A threonine in a loop of the TIR-like domain of the Thoeris protein ThsB meets both binding helices of a 92-residue minibinder. Elsewhere in the site, this target presents a phenylalanine and a tryptophan.

Target sequence: MKKVVFIAFAIEDKTQRDFLKGQSLLTRSPFEYVDMSVKEPYSEDWKSKVRTRIKRSDGIIVLVSKNSLSSSGQKWEIQCAKEERKKILGIWVYTNDRTDISGITTKVWTWDNIKNFIDSL

Starting binder: GVEEKLKKMIDKLIELLDKKDYENFQDESQKMVEVVMENYKGTKIEEKLLDRLEKIKQVFIEVVILVAEGGKEEEIEKREEKIKKLLKEIFK

Modelled complex:
Amino acid sequence: MKKVVFIAFAIEDKTQRDFLKGQSLLTRSPFEYVDMSVKEPYSEDWKSKVRTRIKRSDGIIVLVSKNSLSSSGQKWEIQCAKEERKKILGIWVYTNDRTDISGITTKVWTWDNIKNFIDSL
Amino acid sequence: GVEEKLKKMIDKLIELLDKKDYENFQDESQKMVEVVMENYKGTKIEEKLLDRLEKIKQVFIEVVILVAEGGKEEEIEKREEKIKKLLKEIFK
């Protein structure tokens, strides 16, 4: 059964989100990603749509970088995921960036780490 | 030593790319990052190698996206050749 995973990311890291999308398509990945977020993160319409998608997801992957520290959209998505009691995995998206986000277990970006998270859902 | 280990990892990465084994390419390249971090911690050599590995990762990301979207084989091969060149020159 394919798991549905919401991806929370800072707009500056969009290319890294596109990379994860590519990975999910190439290997018959055990997960279906959910796209869309981060434009206009404070509109009520955007917040409602994001919460609906998070509620329907099996888990959350947070793309972690220094950009996460100043991304209001990504911060809102993370908080929403915590409120909805979703399992969350952080993934460091740049080789030399080990930014820490409080309350999020973050790992290096390998196929194994993503697969193990998906299997745990 | 460490340089010889890294050179063997480069050869493996080139082999994996030739086989279009992108999953193992990604995971092996992350292992190489960790070897660099463990053995050159806090040095300018570490900074230089990690920067070059990040550049290689950026081109690899383009390859994966192109393949996933059904991009032209010529554009994929061009980028794969660029990755191999960057890997071969990583210590220069």
């Amino acid at each position: 059964m394919k798991k549905v995973v919401f991806i929370a990311f800072a707009i500056e890291d969009k290319t890294q989100r596109d990379f994860l999308k590519g990975q999910s398509l190439l290997t018959r990945s055990p997960f279906e990603y959910v796209d869309m977020s981060v434009k206009e993160p404070y509109s009520e319409d955007w917040k409602s749509k994001v919460r609906t998608r998070i509620k329907r997801s099996d888990g959350i992957i947070v793309l972690v970088s220094k950009n996460s520290l100043s991304s209001s959209g990504q911060k809102w998505e993370i908080q929403c995921a915590k409120e909805e009691r979703k399992k969350i995995l952080g993934i460091w998206v740049y080789t030399n960036d080990r930014t820490d986000i409080s309350g999020i277990t973050t790992k290096v970006w390998t196929w194994d780490n993503i697969k193990n998270f998906i299997d745990s859902l | 030593g460490v340089e010889e280990k890294l050179k063997k990892m480069i050869d493996k990465l080139i082999e994996l790319l030739d086989k279009k084994d992108y999953e193992n390419f990604q995971d092996e390249s992350q292992k190489m990052v960790e070897v660099v971090m463990e053995n050159y911690k806090g040095t300018k050599i570490e900074e230089k190698l990690l920067d070059r590995l990040e550049k290689i990762k950026q081109v690899f990301i383009e390859v994966v996206i192109l393949v996933a979207e059904g991009g032209k084989e010529e554009e994929i091969e061009k980028r794969e050749e660029k990755i191999k060149k960057l890997l071969k020159e990583i210590f220069k």

Initially, binder helix 2 runs from target Trp111 to that threonine, Thr95, while helix 3 runs from Thr95 across target Phe19 to Leu26. All structures and outcomes here are computed, and none has been confirmed by experiment. Each mutant makes swaps in the binder, starting from the best design so far, and is compared with that design.

## Mutant 1

What does alanine in place of Ile61 do in helix 3?

Result: The mutant is a better predicted binder, and the swap is kept. Both side chains rest against target Phe19, so the smaller one may let the helix settle more comfortably over the ring.

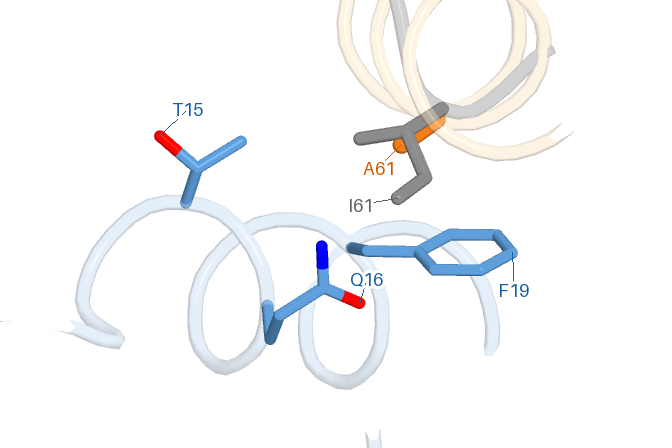
Alanine (orange) in place of Ile61 (gray), with target Thr15, Gln16 and Phe19 (blue). Throughout, dashed lines are the polar contacts of just the one model drawn; only those that persist from model to model count as bonds in the text.

## Mutant 2

What follows from alanine in place of Val2, isoleucine in place of Glu23, alanine in place of Gln30 and tyrosine in place of Met37?

Result: The predicted effect is strongly positive, and all four carry forward. In helix 2, Ile23 gives up a hydrogen bond to target Trp111 but lies against it and Thr27. Ala30 largely withdraws from target Val108 and Thr110, while Tyr37 bonds to the target's Thr95 backbone and leans on Arg98, both only grazed by methionine. Position 2 makes no steady contact. No single swap can be credited.

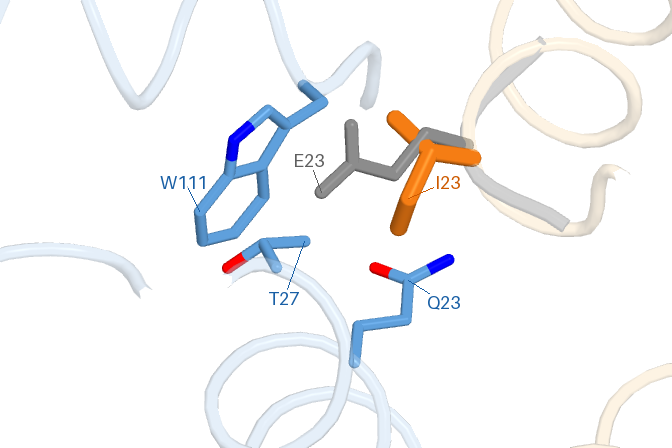
Isoleucine in place of Glu23, with target Gln23, Thr27 and Trp111.

## Mutant 3

How does helix 3 take isoleucine in place of both Leu50 and Leu53, tyrosine in place of Phe60 and leucine in place of Val67?

Result: This is a much poorer predicted binder and is dropped. Position 50 loses its backbone hydrogen bond to target Thr95, while positions 60 and 67 still meet target Phe19 and Leu26. Isoleucine branches close to the backbone and might shift the helix against the loop.

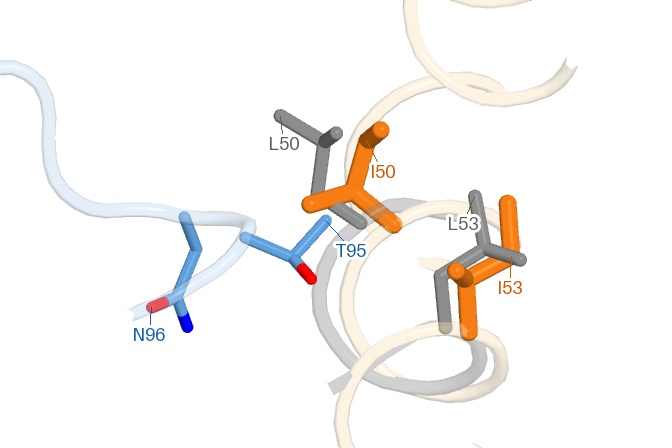
Isoleucine in place of Leu50 and Leu53, with target Thr95 and Asn96.

## Mutant 4

What about lysine in place of Ile23, methionine in place of Tyr37 and glutamate in place of Asp51?

Result: The set is predicted to diminish binding sharply and is discarded. Lys23 gains a salt bridge to target Asp112, but position 37 loses its hydrogen bond to target Thr95, and position 51 its bond to Asn96. The new charge pair apparently cannot compensate.

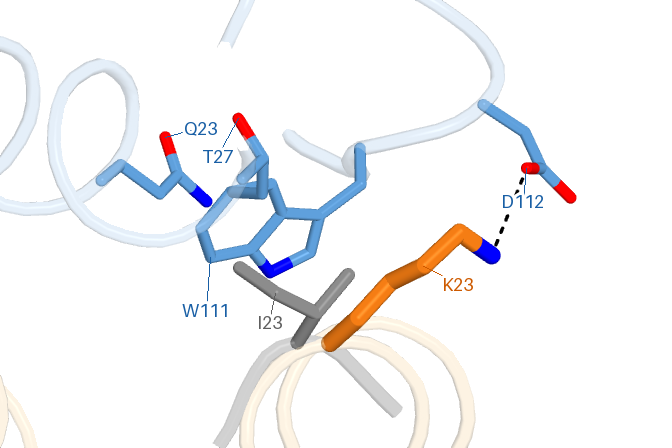
Lysine in place of Ile23, with target Thr27, Trp111 and Asp112.

## Mutant 5

What comes of glutamate in place of Lys7 and asparagine in place of both Gln26 and Glu54?

Result: Together they are predicted to boost binding, and all are kept. Asn26 turns a simple contact with target Gln23 into a hydrogen bond and still holds the target's Trp109 backbone. Asn54 preserves the bonds to target Thr95 and touches Asn96 instead of Tyr94. Position 7 lies off the interface, so the short amides are the likelier contributors.

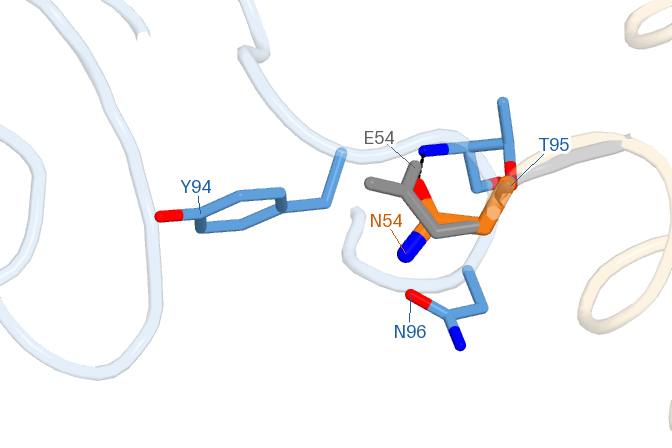
Asparagine in place of Glu54, with target Tyr94, Thr95 and Asn96.

## Mutant 6

How do leucine in place of Asn26, tryptophan in place of Tyr37 and glutamine in place of Asn54 fare?

Result: The predicted effect is negative, so none stays. Trp37 and Gln54 maintain the hydrogen bonds to target Thr95. Leucine's side chain cannot bond to target Gln23 or Trp109, which may explain the decline.

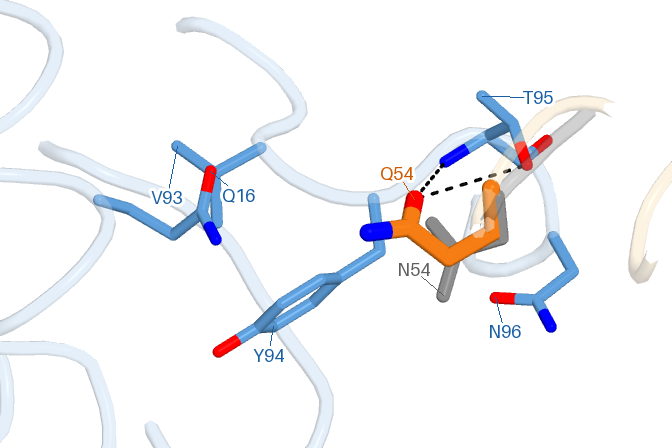
Glutamine in place of Asn54, with target Tyr94, Thr95 and Asn96.

## Mutant 7

What happens with glutamate in place of Ile23, phenylalanine in place of Asn26, glutamine in place of Ala30 and valine in place of Ile56?

Result: The mutant is a far poorer predicted binder and is set aside. Phe26 trades two hydrogen bonds for contact with target Phe19, Gln23 and Trp109. Glu23 and Gln30 find bonds to the target backbone, and Val56 stays off the interface, but binder Asp27 lets go of target Thr110 and Trp111. Added bulk may displace helix 2.

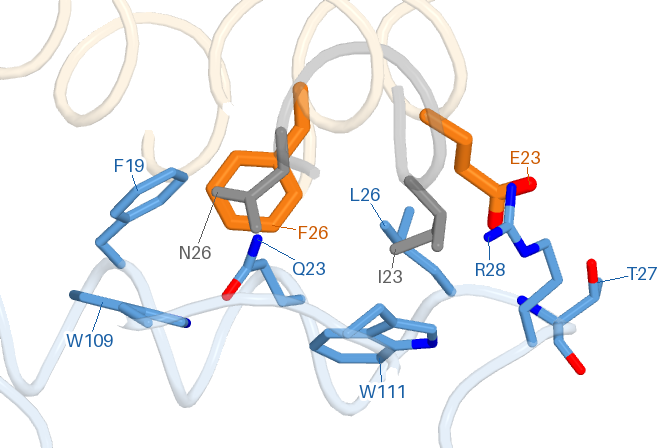
Phenylalanine in place of Asn26 and glutamate in place of Ile23, with target Phe19, Gln23, Thr27 and Trp109.

## Mutant 8

What of arginine in place of both Asp27 and Leu53, isoleucine in place of Asn54 and leucine in place of Ala68?

Result: The predicted effect is strongly negative, and the swaps are dropped. No reliable bound arrangement emerges, so the new contacts are unknown. The swaps remove side chains that hydrogen-bond to target Trp111 and Thr95, a plausible cost.

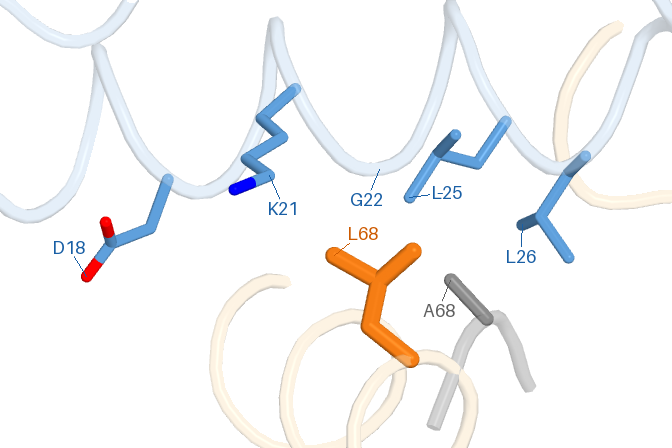
Leucine in place of Ala68, with target Gly22, Leu25 and Leu26.

## Mutant 9

How does helix 3 respond to lysine in place of Glu47, glutamate in place of both Asp51 and Asn54, and valine in place of Ala61?

Result: The combination is predicted to diminish binding and is not kept. Glu51 loses the hydrogen bond to target Asn96, and Val61 adds bulk against target Phe19; either could matter. Glu54 still bonds to target Thr95, and position 47 has no lasting contact.

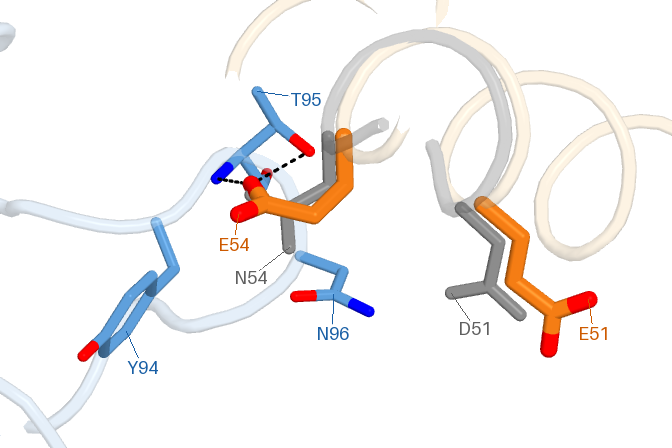
Glutamate in place of Asn54 and Asp51, with target Tyr94, Thr95 and Asn96.

## Mutant 10

What do threonine in place of Ile23, asparagine in place of Leu50 and leucine in place of Ala61 bring?

Result: They give a much poorer predicted binder and are discarded. The complex is too uncertain to show why. Previously, these positions put nonpolar side chains against target Trp111, Asn96 and Phe19, respectively.

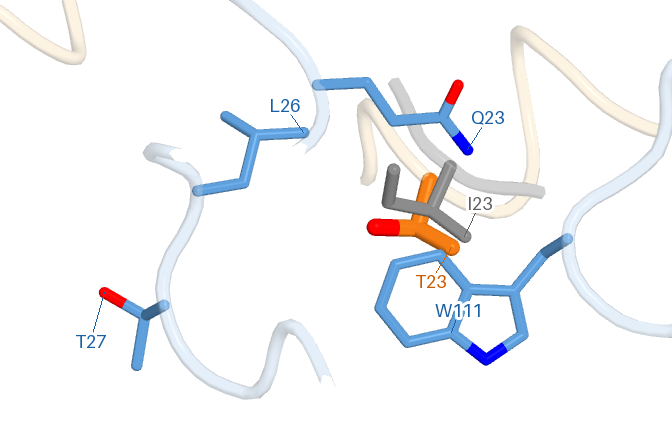
Threonine in place of Ile23, with target Thr27 and Trp111.

## Mutant 11

What does serine in place of Asn26 do alone?

Result: The predicted effect is negative, and Asn26 stays. Serine keeps the hydrogen bond to target Gln23 but loses the one to the Trp109 backbone, probably because it is too short to bridge both.

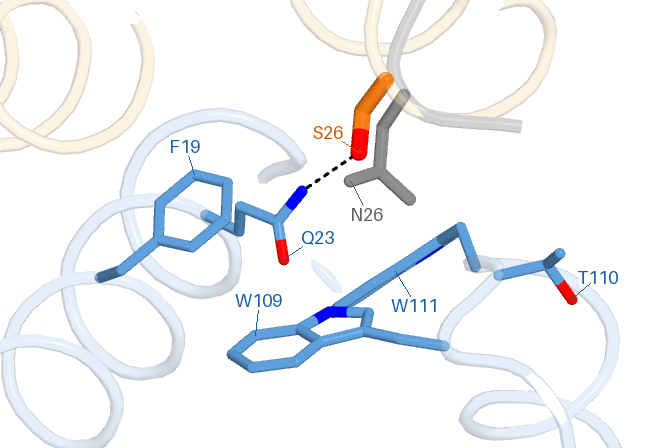
Serine in place of Asn26, with target Gln23 and Trp109.

## Mutant 12

And glutamate in place of Asn54 alone?

Result: Predicted binding is about the same, so Asn54 remains. Glutamate touches target Tyr94 instead of Asn96 and keeps the hydrogen bonds to Thr95. This spot appears to tolerate the extra length and charge.

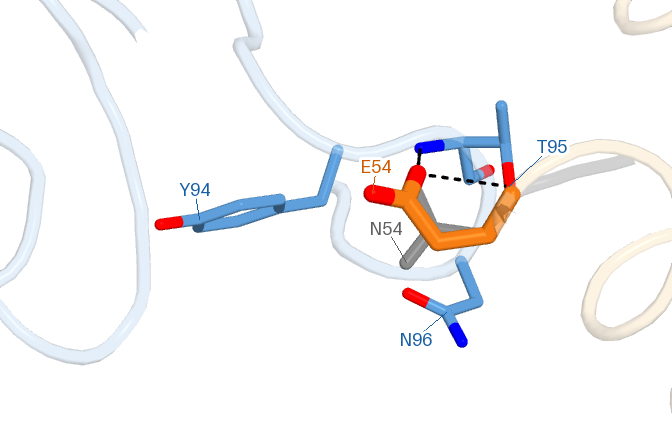
Glutamate in place of Asn54, with target Tyr94, Thr95 and Asn96.

## Mutant 13

What follows from glutamate in place of both Ile23 and Asn54, methionine in place of Tyr37 and isoleucine in place of Ala61?

Result: These swaps are predicted to diminish binding greatly, and none is kept. Glu23 loses contact with target Thr27, and Met37 lacks tyrosine's bond to target Thr95. Ile61 still meets target Phe19, but binder Lys57 leaves that ring and binder Asp51 loses its bond to target Asn96, suggesting that helix 3 shifts.

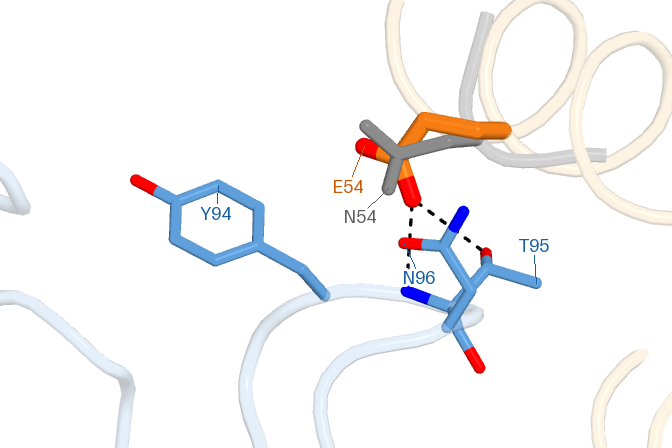
Glutamate in place of Asn54, beside target Tyr94, Thr95 and Asn96.

## Mutant 14

How about tryptophan in place of Tyr37, alanine in place of Leu50 and threonine in place of Asn54?

Result: The mutant is a far poorer predicted binder and is dropped. All three original residues hydrogen-bond to target Thr95, so the fit to that loop may suffer, but the binder cannot be placed reliably enough to tell.

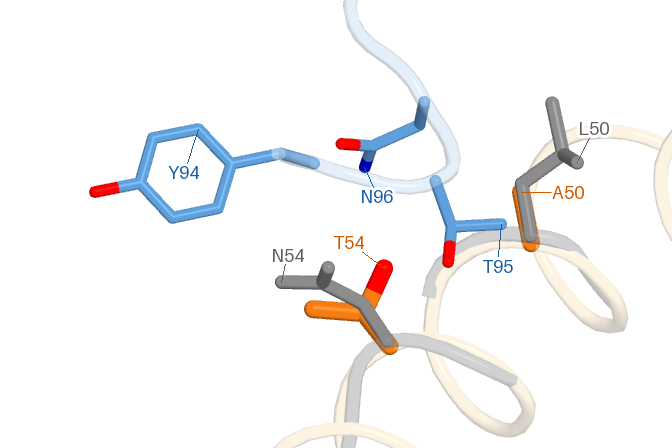
Threonine in place of Asn54 and alanine in place of Leu50, with target Tyr94, Thr95 and Asn96.

## Mutant 15

What does asparagine in place of Leu50 do by itself?

Result: The predicted effect is strongly negative, so Leu50 stays. Asparagine keeps the same contacts with target Thr95 and Asn96, yet binder Tyr37 and Leu53 lose their hold on that loop. Leucine's nonpolar bulk may help position these binder residues.

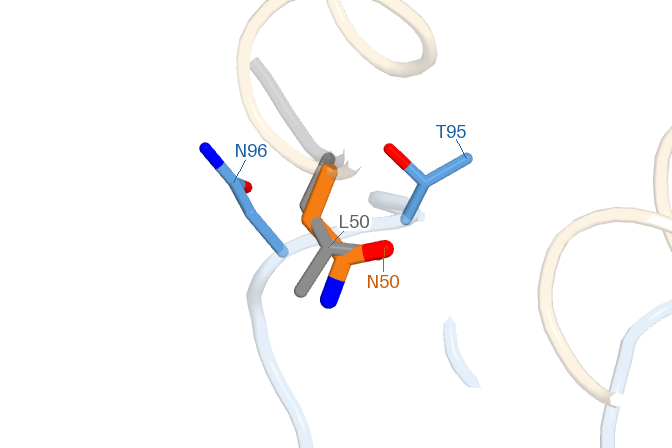
Asparagine in place of Leu50, with target Thr95 and Asn96.

## Mutant 16

How does glutamine in place of Asn26 fare?

Result: This is a poorer predicted binder, and the swap is left behind. Glutamine still bonds to the target's Trp109 backbone and now touches Trp111, but loses the hydrogen bond to target Gln23. The longer amide seems less well placed to serve both partners here.

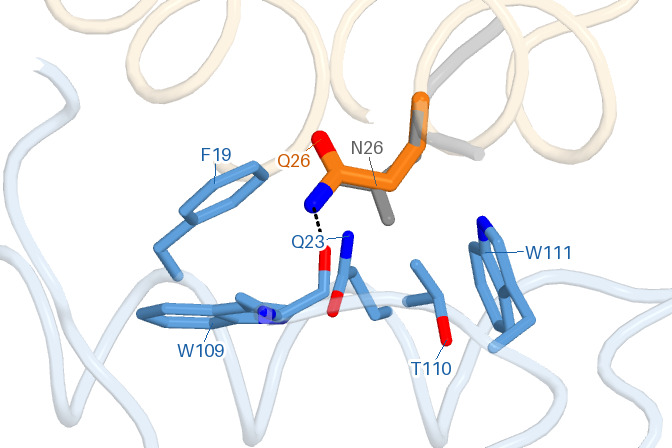
Glutamine in place of Asn26, with target Gln23, Trp109 and Trp111.

## Mutant 17

What comes of valine in place of Glu34, leucine in place of Asp51 and tyrosine in place of Ile65?

Result: The set is predicted to diminish binding steeply and is discarded. The nonpolar replacements forfeit Glu34's salt bridge to target Arg98 and Asp51's hydrogen bond to target Asn96. Tyr65 only brushes the target, where isoleucine sits against its Asp18 and Phe19. Any of these losses could contribute.

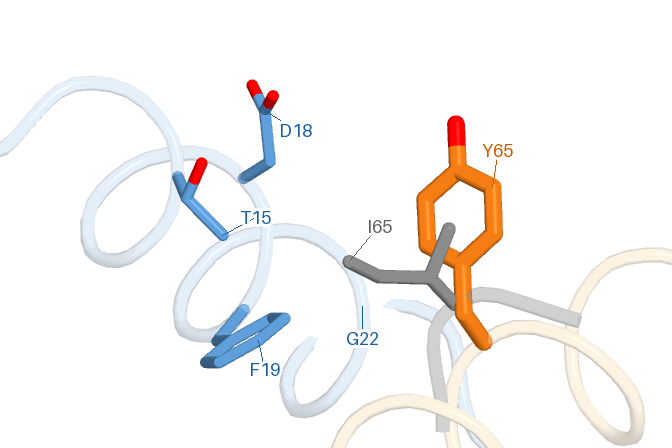
Tyrosine in place of Ile65, with target Asp18, Phe19 and Gly22.

## Mutant 18

What happens with glutamate in place of both Ile23 and Asn54, and methionine in place of Tyr37?

Result: The predicted effect is roughly neutral, and the best design so far stands. Glu23 forms a salt bridge with target Lys115, perhaps offsetting lost bonds to target Thr95. Mutant 13 differs only by also carrying Ile61, which ties its large predicted loss to that swap.

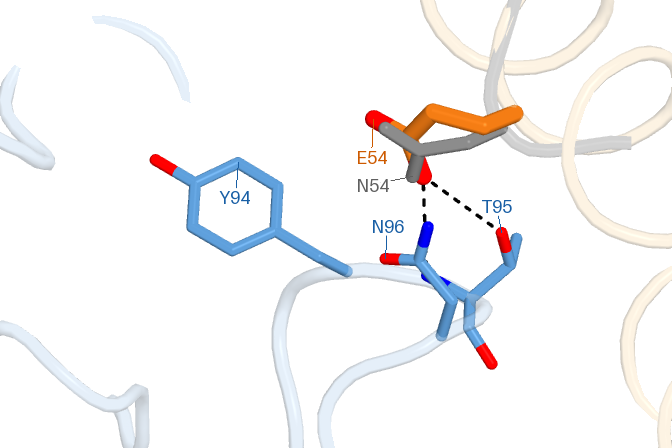
Glutamate in place of Asn54, near target Tyr94, Thr95 and Asn96.

## What the target wants

The best design overall is mutant 5, a far better predicted binder than the start, with a confidently modelled interface. Its new residues are Ala2, Glu7, Ile23, Asn26, Ala30, Tyr37, Asn54 and Ala61.

Final binder: GAEEKLEKMIDKLIELLDKKDYINFNDESAKMVEVVYENYKGTKIEEKLLDRLNKIKQVFAEVVILVAEGGKEEEIEKREEKIKKLLKEIFK

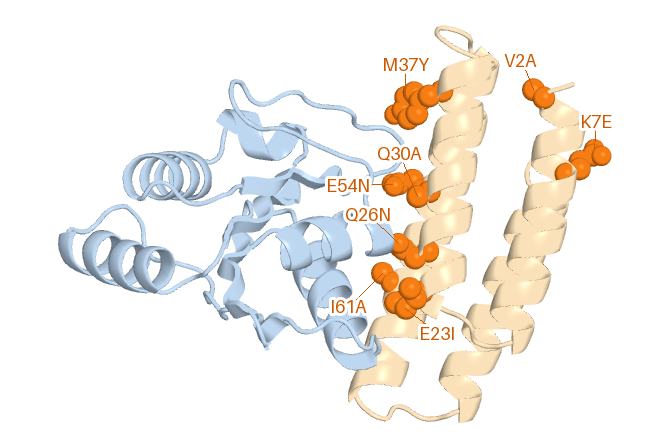
The final complex, with the target pale blue, the binder pale orange and side chains that differ from the start as orange spheres.

At the target's Thr95 loop, the predictions favor leucine at binder position 50 and a hydrogen-bonding asparagine or glutamate at 54. Binder Asp51 and Glu34 supply polar partners for target Asn96 and Arg98, though neither is tested alone.

Along helix 2, they favor Asn26 bridging target Gln23 and Trp109, with binder Asp27 holding the target's Trp111 backbone. Binder Ile23, Ala30 and Tyr37 arrive as a group, and glutamate at 23 with methionine at 37 serves about as well alongside Glu54.

Over target Phe19, they favor a small alanine at 61 amid the binder's nonpolar Phe60, Val64 and Ile65. The predictions argue against bulk at 61, polar asparagine at 50, a shorter or longer side chain at 26, and combinations that remove Asp51's bond to the loop.